# Shaping a minibinder for a Bacteroidota nucleoid-associated protein

The target is a nucleoid-associated protein from Bacteroidota.

Target sequence: MFGDLMGKLKEAQKQMEQIKGRLNNIYVNAESTDKDIKVTINGNRVVRDIVIDKALLINGNTEELQNKLVHTINKAIEQANKLNESEMQGAAKSMLPGFPGL

Starting binder: MLSPTERREEVRELGERFYQLKKDLVEAVRRDAKNSSDEEAREQLEILREGLENEDDPDKRLLYATAIVALERALAER

Co-folded model of the target and the binder:
């Protein structure tokens, strides 16, 4: 009979929901090289804010803005991934050495 | 609100919690498998596989997969 397994599975799911909930409120920022774009992303990699310097809008160069946005957003994602890998993987690594945390 | 150091510590604590919950799950699987018949184990694998199939959340899917692998391994060892 697998009552202990099913009970621990339900508890693990509850704790995972709590972990994800806490990650929603952890924030990292990335900026473009010129610091004229700032992107804020959370620990679950949801973009929460984008700030763009007015000078980019005044210049009217759509291609430059789009390229800077793509780069800055990807930089934010990388910083969130690095935080997760360096801290969560380090804490869980001994359990699953060939299977990083996320 | 959190400093860079506090943020790193918070994420590390969450990683430790994640490790512990998976360890507790694996241990529970092993205890139940030790005391199960082949029929009970086969039925339990079917239940877990159905749970995995019906779950969309990648993290919860990982928990089902963890239990399935742990159960399969425990049965292979007996």
């Amino acid at each position: 009979m697998f009552g202990d397994l099913m009970g621990k599975l339900k508890e693990a799911q509850k704790q995972m929901e709590q972990i994800k909930g806490r990650l929603n409120n952890i924030y990292v920022n990335a900026e473009s090289t010129d610091k004229d774009i700032k992107v804020t992303i959370n620990g679950n990699r949801v973009v929460r804010d984008i700030v763009i310097d007015k000078a980019l809008l005044i210049n009217g160069n759509t291609e430059e803005l789009q390229n800077k946005l793509v780069h800055t957003i990807n930089k934010a994602i990388e910083q969130a991934n690095k935080l997760n890998e360096s801290e969560m993987q380090g804490a869980a690594k001994s359990m699953l050495p060939g299977f990083p945390g996320l | 609100m959190l400093s860079p150091t506090e943020r790193r510590e918070e994420v590390r604590e969450l990683g430790e919690r994640f490790y512990q919950l998976k360890k507790d799950l694996v241990e529970a699987v092993r205890r139940d498998a030790k005391n199960s018949s082949d029929e009970e184990a086969r039925e339990q694998l079917e239940i877990l596989r159905e749970g995995l199939e019906n779950e969309d959340d990648p993290d919860k899917r990982l928990l089902y997969a963890t239990a399935i692998v742990a159960l399969e391994r425990a049965l292979a060892e007996r």

Nothing here was measured: every structure and outcome is a computed prediction.

## The middle and far end of the binder's first helix

The first mutant carries L21I, and the modelled interface improves. In the middle of the binder's first helix, isoleucine meets the same target residues as leucine did, A12 and Q15. The differences lie elsewhere: binder L14 reaches target M88 and binder F18 reaches target A92 and L102, while binder R31 loses its salt bridge to target D4. The branched side chain may seat the helix a little differently. This mutant becomes the incumbent, the design to beat.

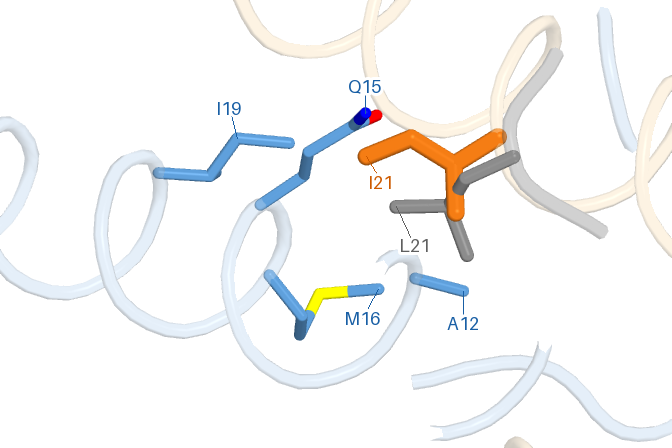
L21I beside target A12, Q15, M16 and I19, with the old side chain gray, the new one orange and the target's residues blue. In every panel, a dashed line is a polar contact in that particular model; the text follows the consensus of the predictions, so the two can differ.

D32S + E40P is computed to be unfavorable. Binder D32, near the end of the first helix, lies against target M1 and F2 and shares a backbone hydrogen bond with M1. Serine keeps only F2. Position 40 hardly reaches the target in either form, but proline could strain the binder's second helix, so either replacement may be responsible.

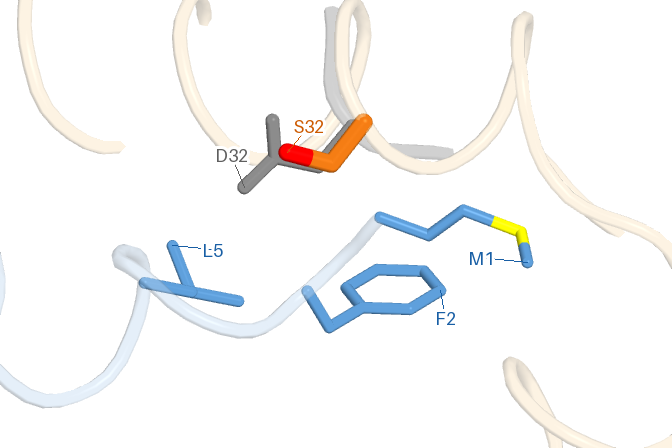
D32S with target M1, F2 and L5.

With M1N + Y19I + D32E, the modelled interface improves. Binder Y19 rests against target A92, M95 and L96, and isoleucine keeps these while adding M88 and A91. A compact aliphatic group plausibly suits this patch of methionines and alanines. Binder R12 also gains contacts with target G90 and A91. At the binder's tip, N1 has no lasting partner, while E32 keeps target F2, gives up M1 and sits near the like charge of D4. Position 19 is the tempting explanation, though it is not tested alone. All three replacements pass into the new incumbent.

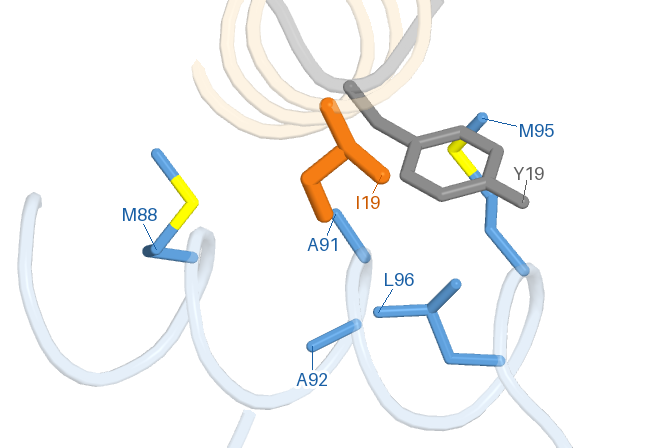
Y19I among target M88, A91, A92, M95 and L96.

Under E32R, the modelled interface deteriorates. Arginine turns the repulsion with target D4 into a salt bridge and touches L5, but it leaves F2. Far along the helix, binder R12 also loses contacts with target E87 and G90. The new charge pair apparently does not repay those losses.

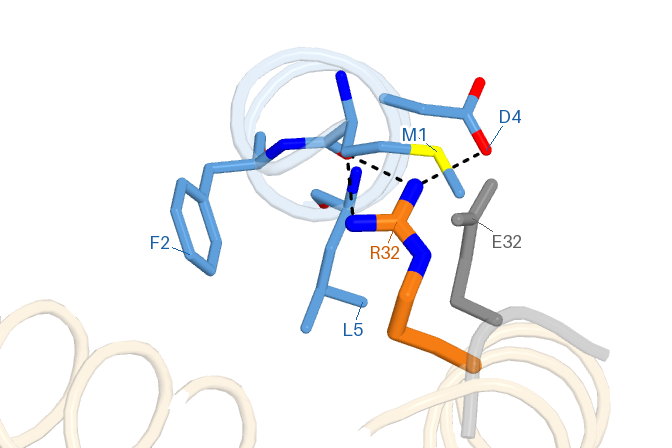
E32R near target M1, F2, D4 and L5.

## Around binder positions 14 to 21

L14F + I21Y + L71F is computed to be strongly unfavorable. Binder L14 nestles among target I19, R22 and L23, whereas phenylalanine keeps only R22. Tyrosine at 21 trades target M16 for E11, and F71, in the third helix, trades F2 for L5. The whole binder shifts, and its R7 loses target Y27, V28 and L83. The rings may be too bulky for the original fit, though no single one can be blamed.

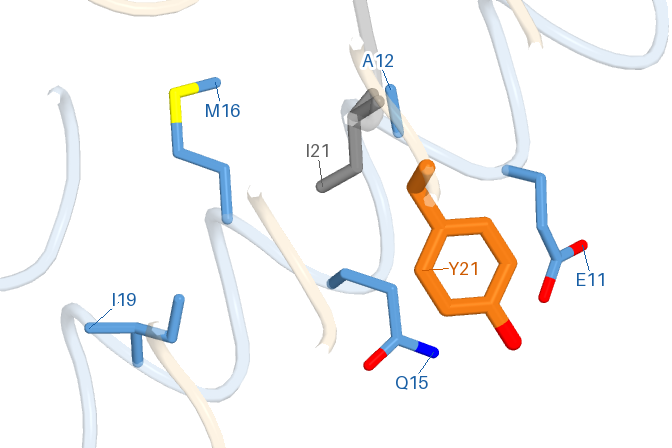
I21Y with target E11, A12, Q15, M16 and I19.

For I19K + E40I, the modelled interface deteriorates sharply. Lysine at binder position 19 holds none of isoleucine's contacts along target M88 to L96, and binder R12 slips from G90 and A91. The new I40 does settle against target F2. The likeliest cost is a charge placed where a hydrophobic side chain met a greasy surface.

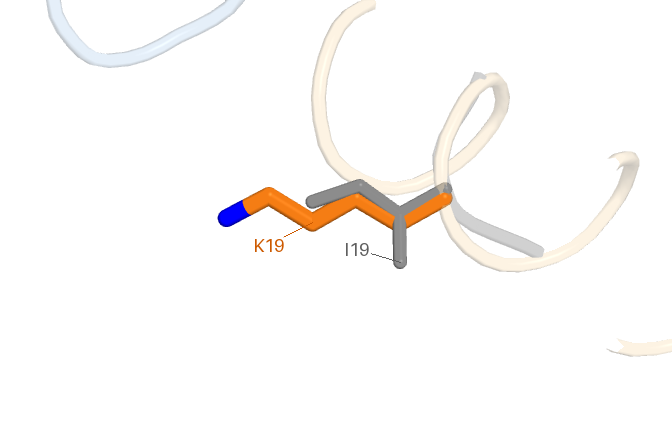
I19K, with the old binder superimposed on the new pose and no target residue near enough to draw.

F18G + I19L + A41I also comes out as highly unfavorable in the model. Glycine removes the binder ring that lay against target M16 and M88, and it tends to loosen helices. Leucine at 19 only grazes target A91, and binder R12 loses its salt bridge to E87. A firmer contact between binder I41 and target F2 does not compensate. Since its neighbor changes too, this says little about leucine itself at 19.

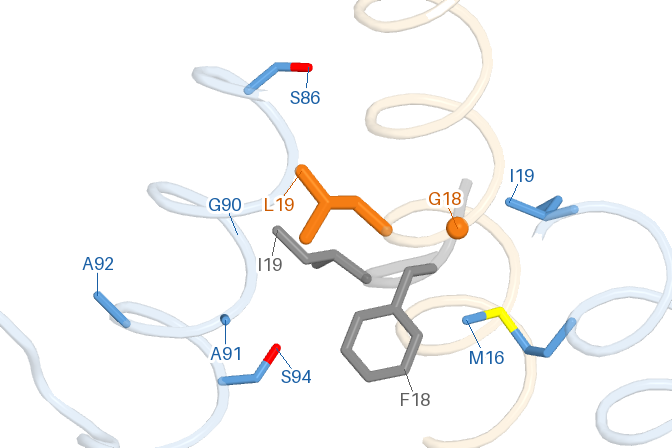
I19L and F18G with target residues including M16, I19, G90, A91 and A92.

## Facing the target's C-terminal helix

R7E + R8M + G15M leaves the modelled interface about level. Binder R7 hydrogen-bonds to the backbone of target Y27 and leans on I26, V28 and L83. Glutamate keeps I26 and adds N25 and a salt bridge with R22, which binder E10 loses. Binder M8 adds target I26 and L83 to its E87 contact, and M15 reaches I19, E87 and M88 across a space glycine left mostly empty. Gains and losses seem to cancel, and the incumbent stays.

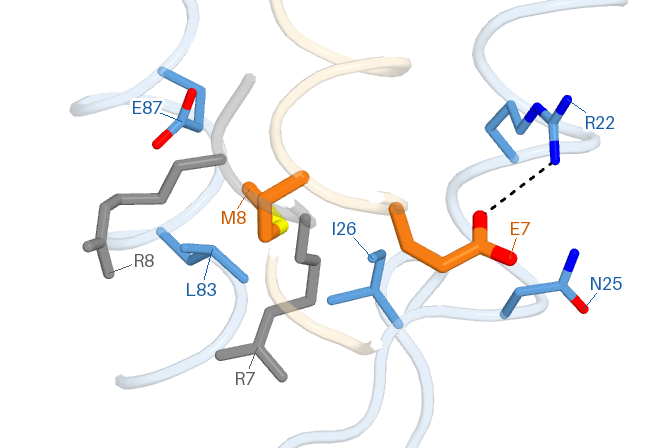
R7E and R8M with target R22, N25, I26, L83 and E87, the old binder superimposed on the new pose.

The computed effect of E16L + N35M is unfavorable. Leucine at binder position 16 touches target A91 and M95 just as glutamate did. Binder N35 only brushes target M1, and methionine finds no stable partner. Binder I47 loses target M6, but these small differences do not clearly explain the result.

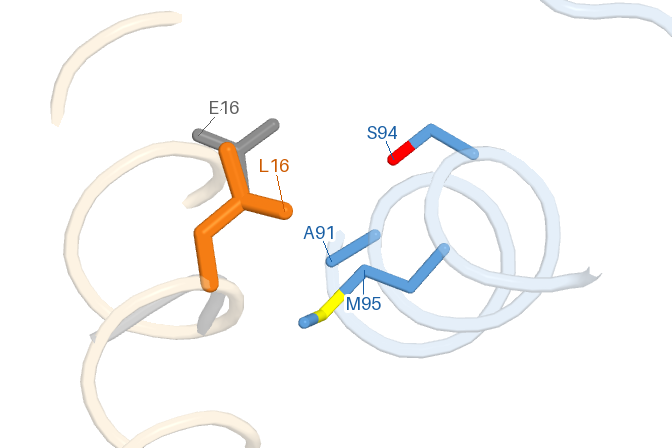
E16L beside target A91, S94 and M95.

## Along the target's N-terminal helix

A28V makes no appreciable difference to the modelled interface. Valine, late in the binder's first helix, keeps alanine's contact with target K8 and adds L5. There seems to be room for it, but no reward, and it is not kept.

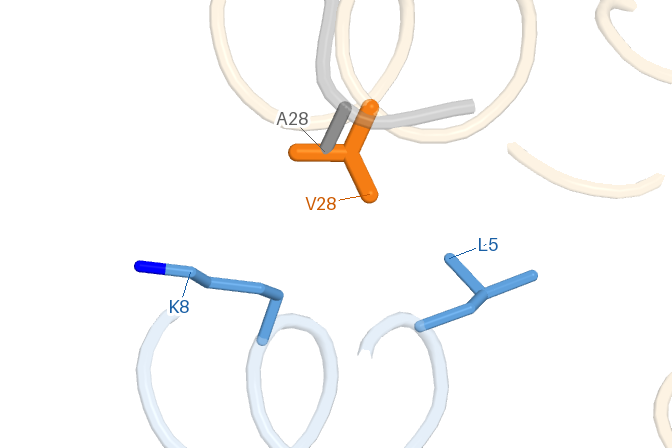
A28V next to target L5 and K8.

E32D is computed to be neutral. The shorter acid keeps target F2, regains M1 and no longer crowds D4, while binder D59 loses target M16. Because this undoes D32E alone, it suggests that the earlier gain came from the accompanying replacements, more plausibly Y19I. The incumbent keeps E32.

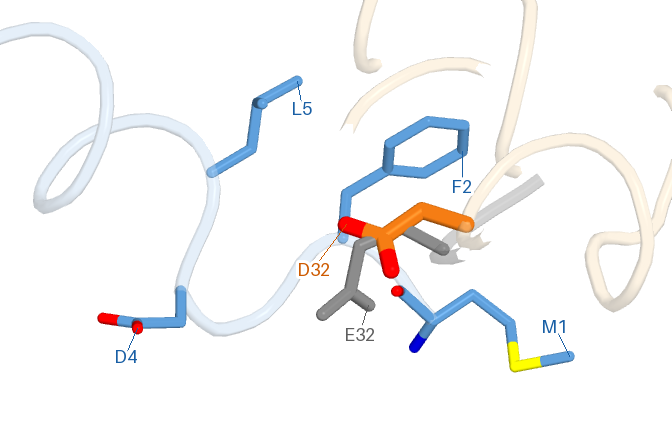
E32D with target M1, F2, D4 and L5.

With L63V, the modelled interface is essentially unchanged. On the binder's third helix, leucine touches target A12, Q13 and M16, and valine exchanges M16 for L9. Binder L25 loses L9 in turn, while binder K60 gains a backbone hydrogen bond to target Q13. The contacts look redistributed, and leucine stays.

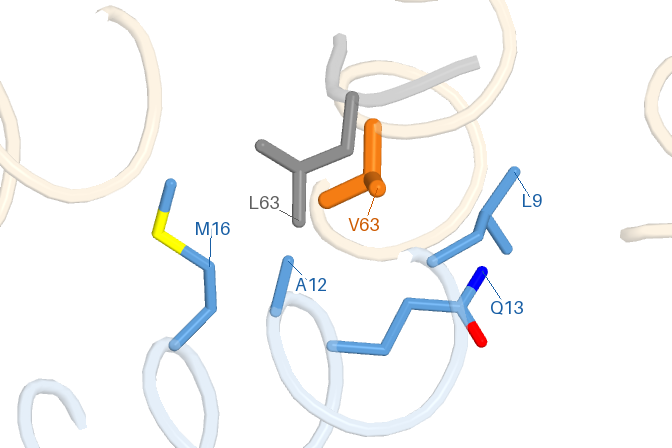
L63V against target L9, A12, Q13 and M16.

I21H + Q44M makes the modelled interface deteriorate severely. Histidine keeps target A12 and Q15 but loses M16, while methionine in the binder's second helix adds target M6 to F2 and L5. The binder shifts, and its R7 again comes away from target Y27, V28 and L83. The resemblance to the mutant containing I21Y suggests that a ring fits poorly at 21, although neither ring is tested alone.

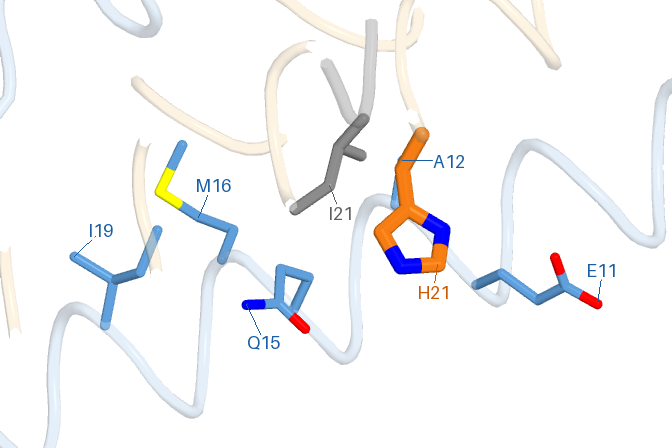
I21H with target E11, A12, Q15, M16 and I19.

## Between the target's two long helices

V11S + F18W + Y64L is computed to be very unfavorable. Binder V11 sits among target I26, L83 and E87. Serine keeps only L83, hydrogen-bonding to its backbone. Tryptophan at 18 holds target M16 but swaps M88 for I19, and leucine at 64 retains L9 without tyrosine's hydrogen bond to K10. Binder R8 also loses target E87. Stripping hydrophobic bulk from position 11 is one plausible cause among several.

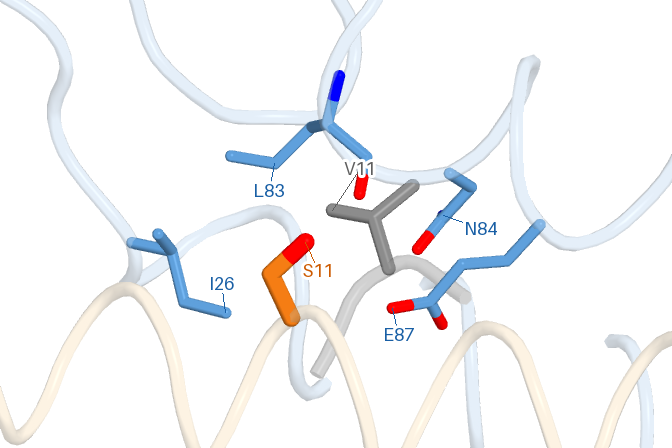
V11S with target I26, L83, N84 and E87.

With G15A + R17W, the modelled interface improves. Alanine at binder position 15 puts a methyl group against target M88, which glycine scarcely reached, and it favors helix formation. Binder R17 hydrogen-bonds to target Q18 and touches I19, but lies close to the positive R22. Tryptophan removes that repulsion, spreads over Q15, Q18 and I19, and hydrogen-bonds to Q15. Either replacement could supply the gain, and both join the incumbent.

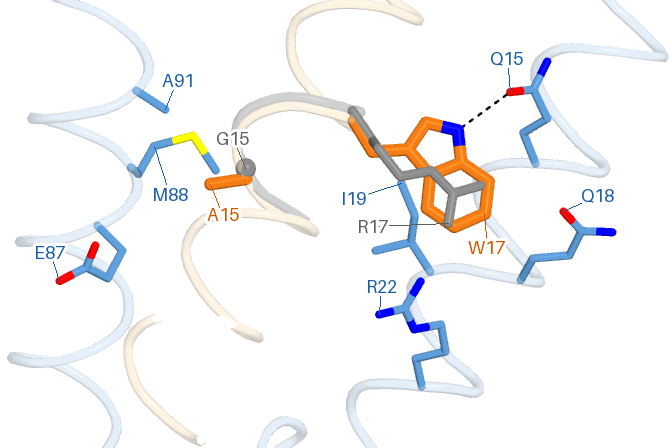
R17W and G15A with target Q15, Q18, I19, R22, E87, M88 and A91.

V11L + D59E + L71V yields no clear change in the modelled interface. Leucine at binder position 11 keeps valine's partners, target I26, L83 and E87. In the binder's third helix, E59 retains target M16 without the salt bridge to K20, and V71 only skims F2 and L5. These conservative swaps appear tolerated together, but are not adopted.

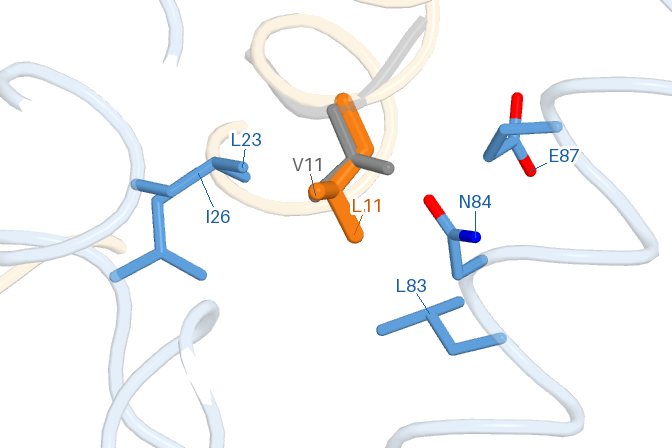
V11L with target L23, I26, L83, N84 and E87.

## What the target wants from a binder

The best design carries M1N + G15A + R17W + Y19I + L21I + D32E. Its predicted interface is confident and far better than that of the start.

Final binder: NLSPTERREEVRELAEWFIQIKKDLVEAVRREAKNSSDEEAREQLEILREGLENEDDPDKRLLYATAIVALERALAER

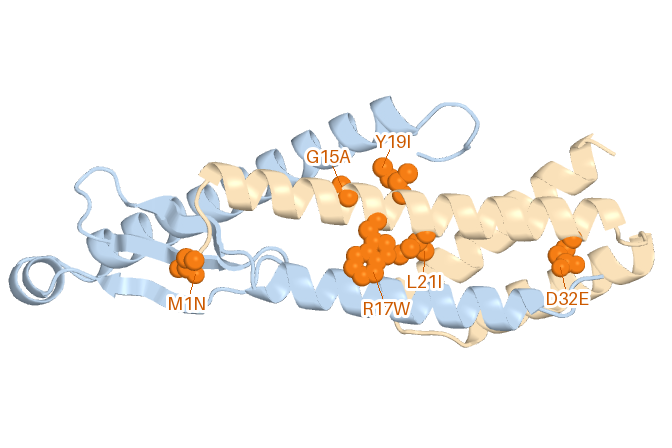
The final complex, with the target pale blue, the binder pale orange and the side chains that differ from the start as orange spheres.

The predictions favor a first helix with a closely fitted hydrophobic face. Binder I21 meets target A12, Q15 and M16, and I19 covers the patch from target M88 to M95. Binder F18 spans target M16 and M88, L14 sits by target I19 and L23, and valine or leucine at 11 lies against target I26 and L83. Alanine at 15 and tryptophan at 17 are favored as a pair.

Polar contacts frame this face: binder R12 pairs with target E87, binder E10 and E13 with target R22, and binder R7 with the backbone of target Y27, though that last bond can be traded away. Near the target's N-terminus, either acid serves at binder position 32, and positions 28 and 63 accept valine.

The predictions disfavor arginine at binder position 32 despite its salt bridge. On the evidence of combined replacements, they also argue against rings at 14 and 21, lysine at 19, serine at 11, and either glycine or tryptophan at 18.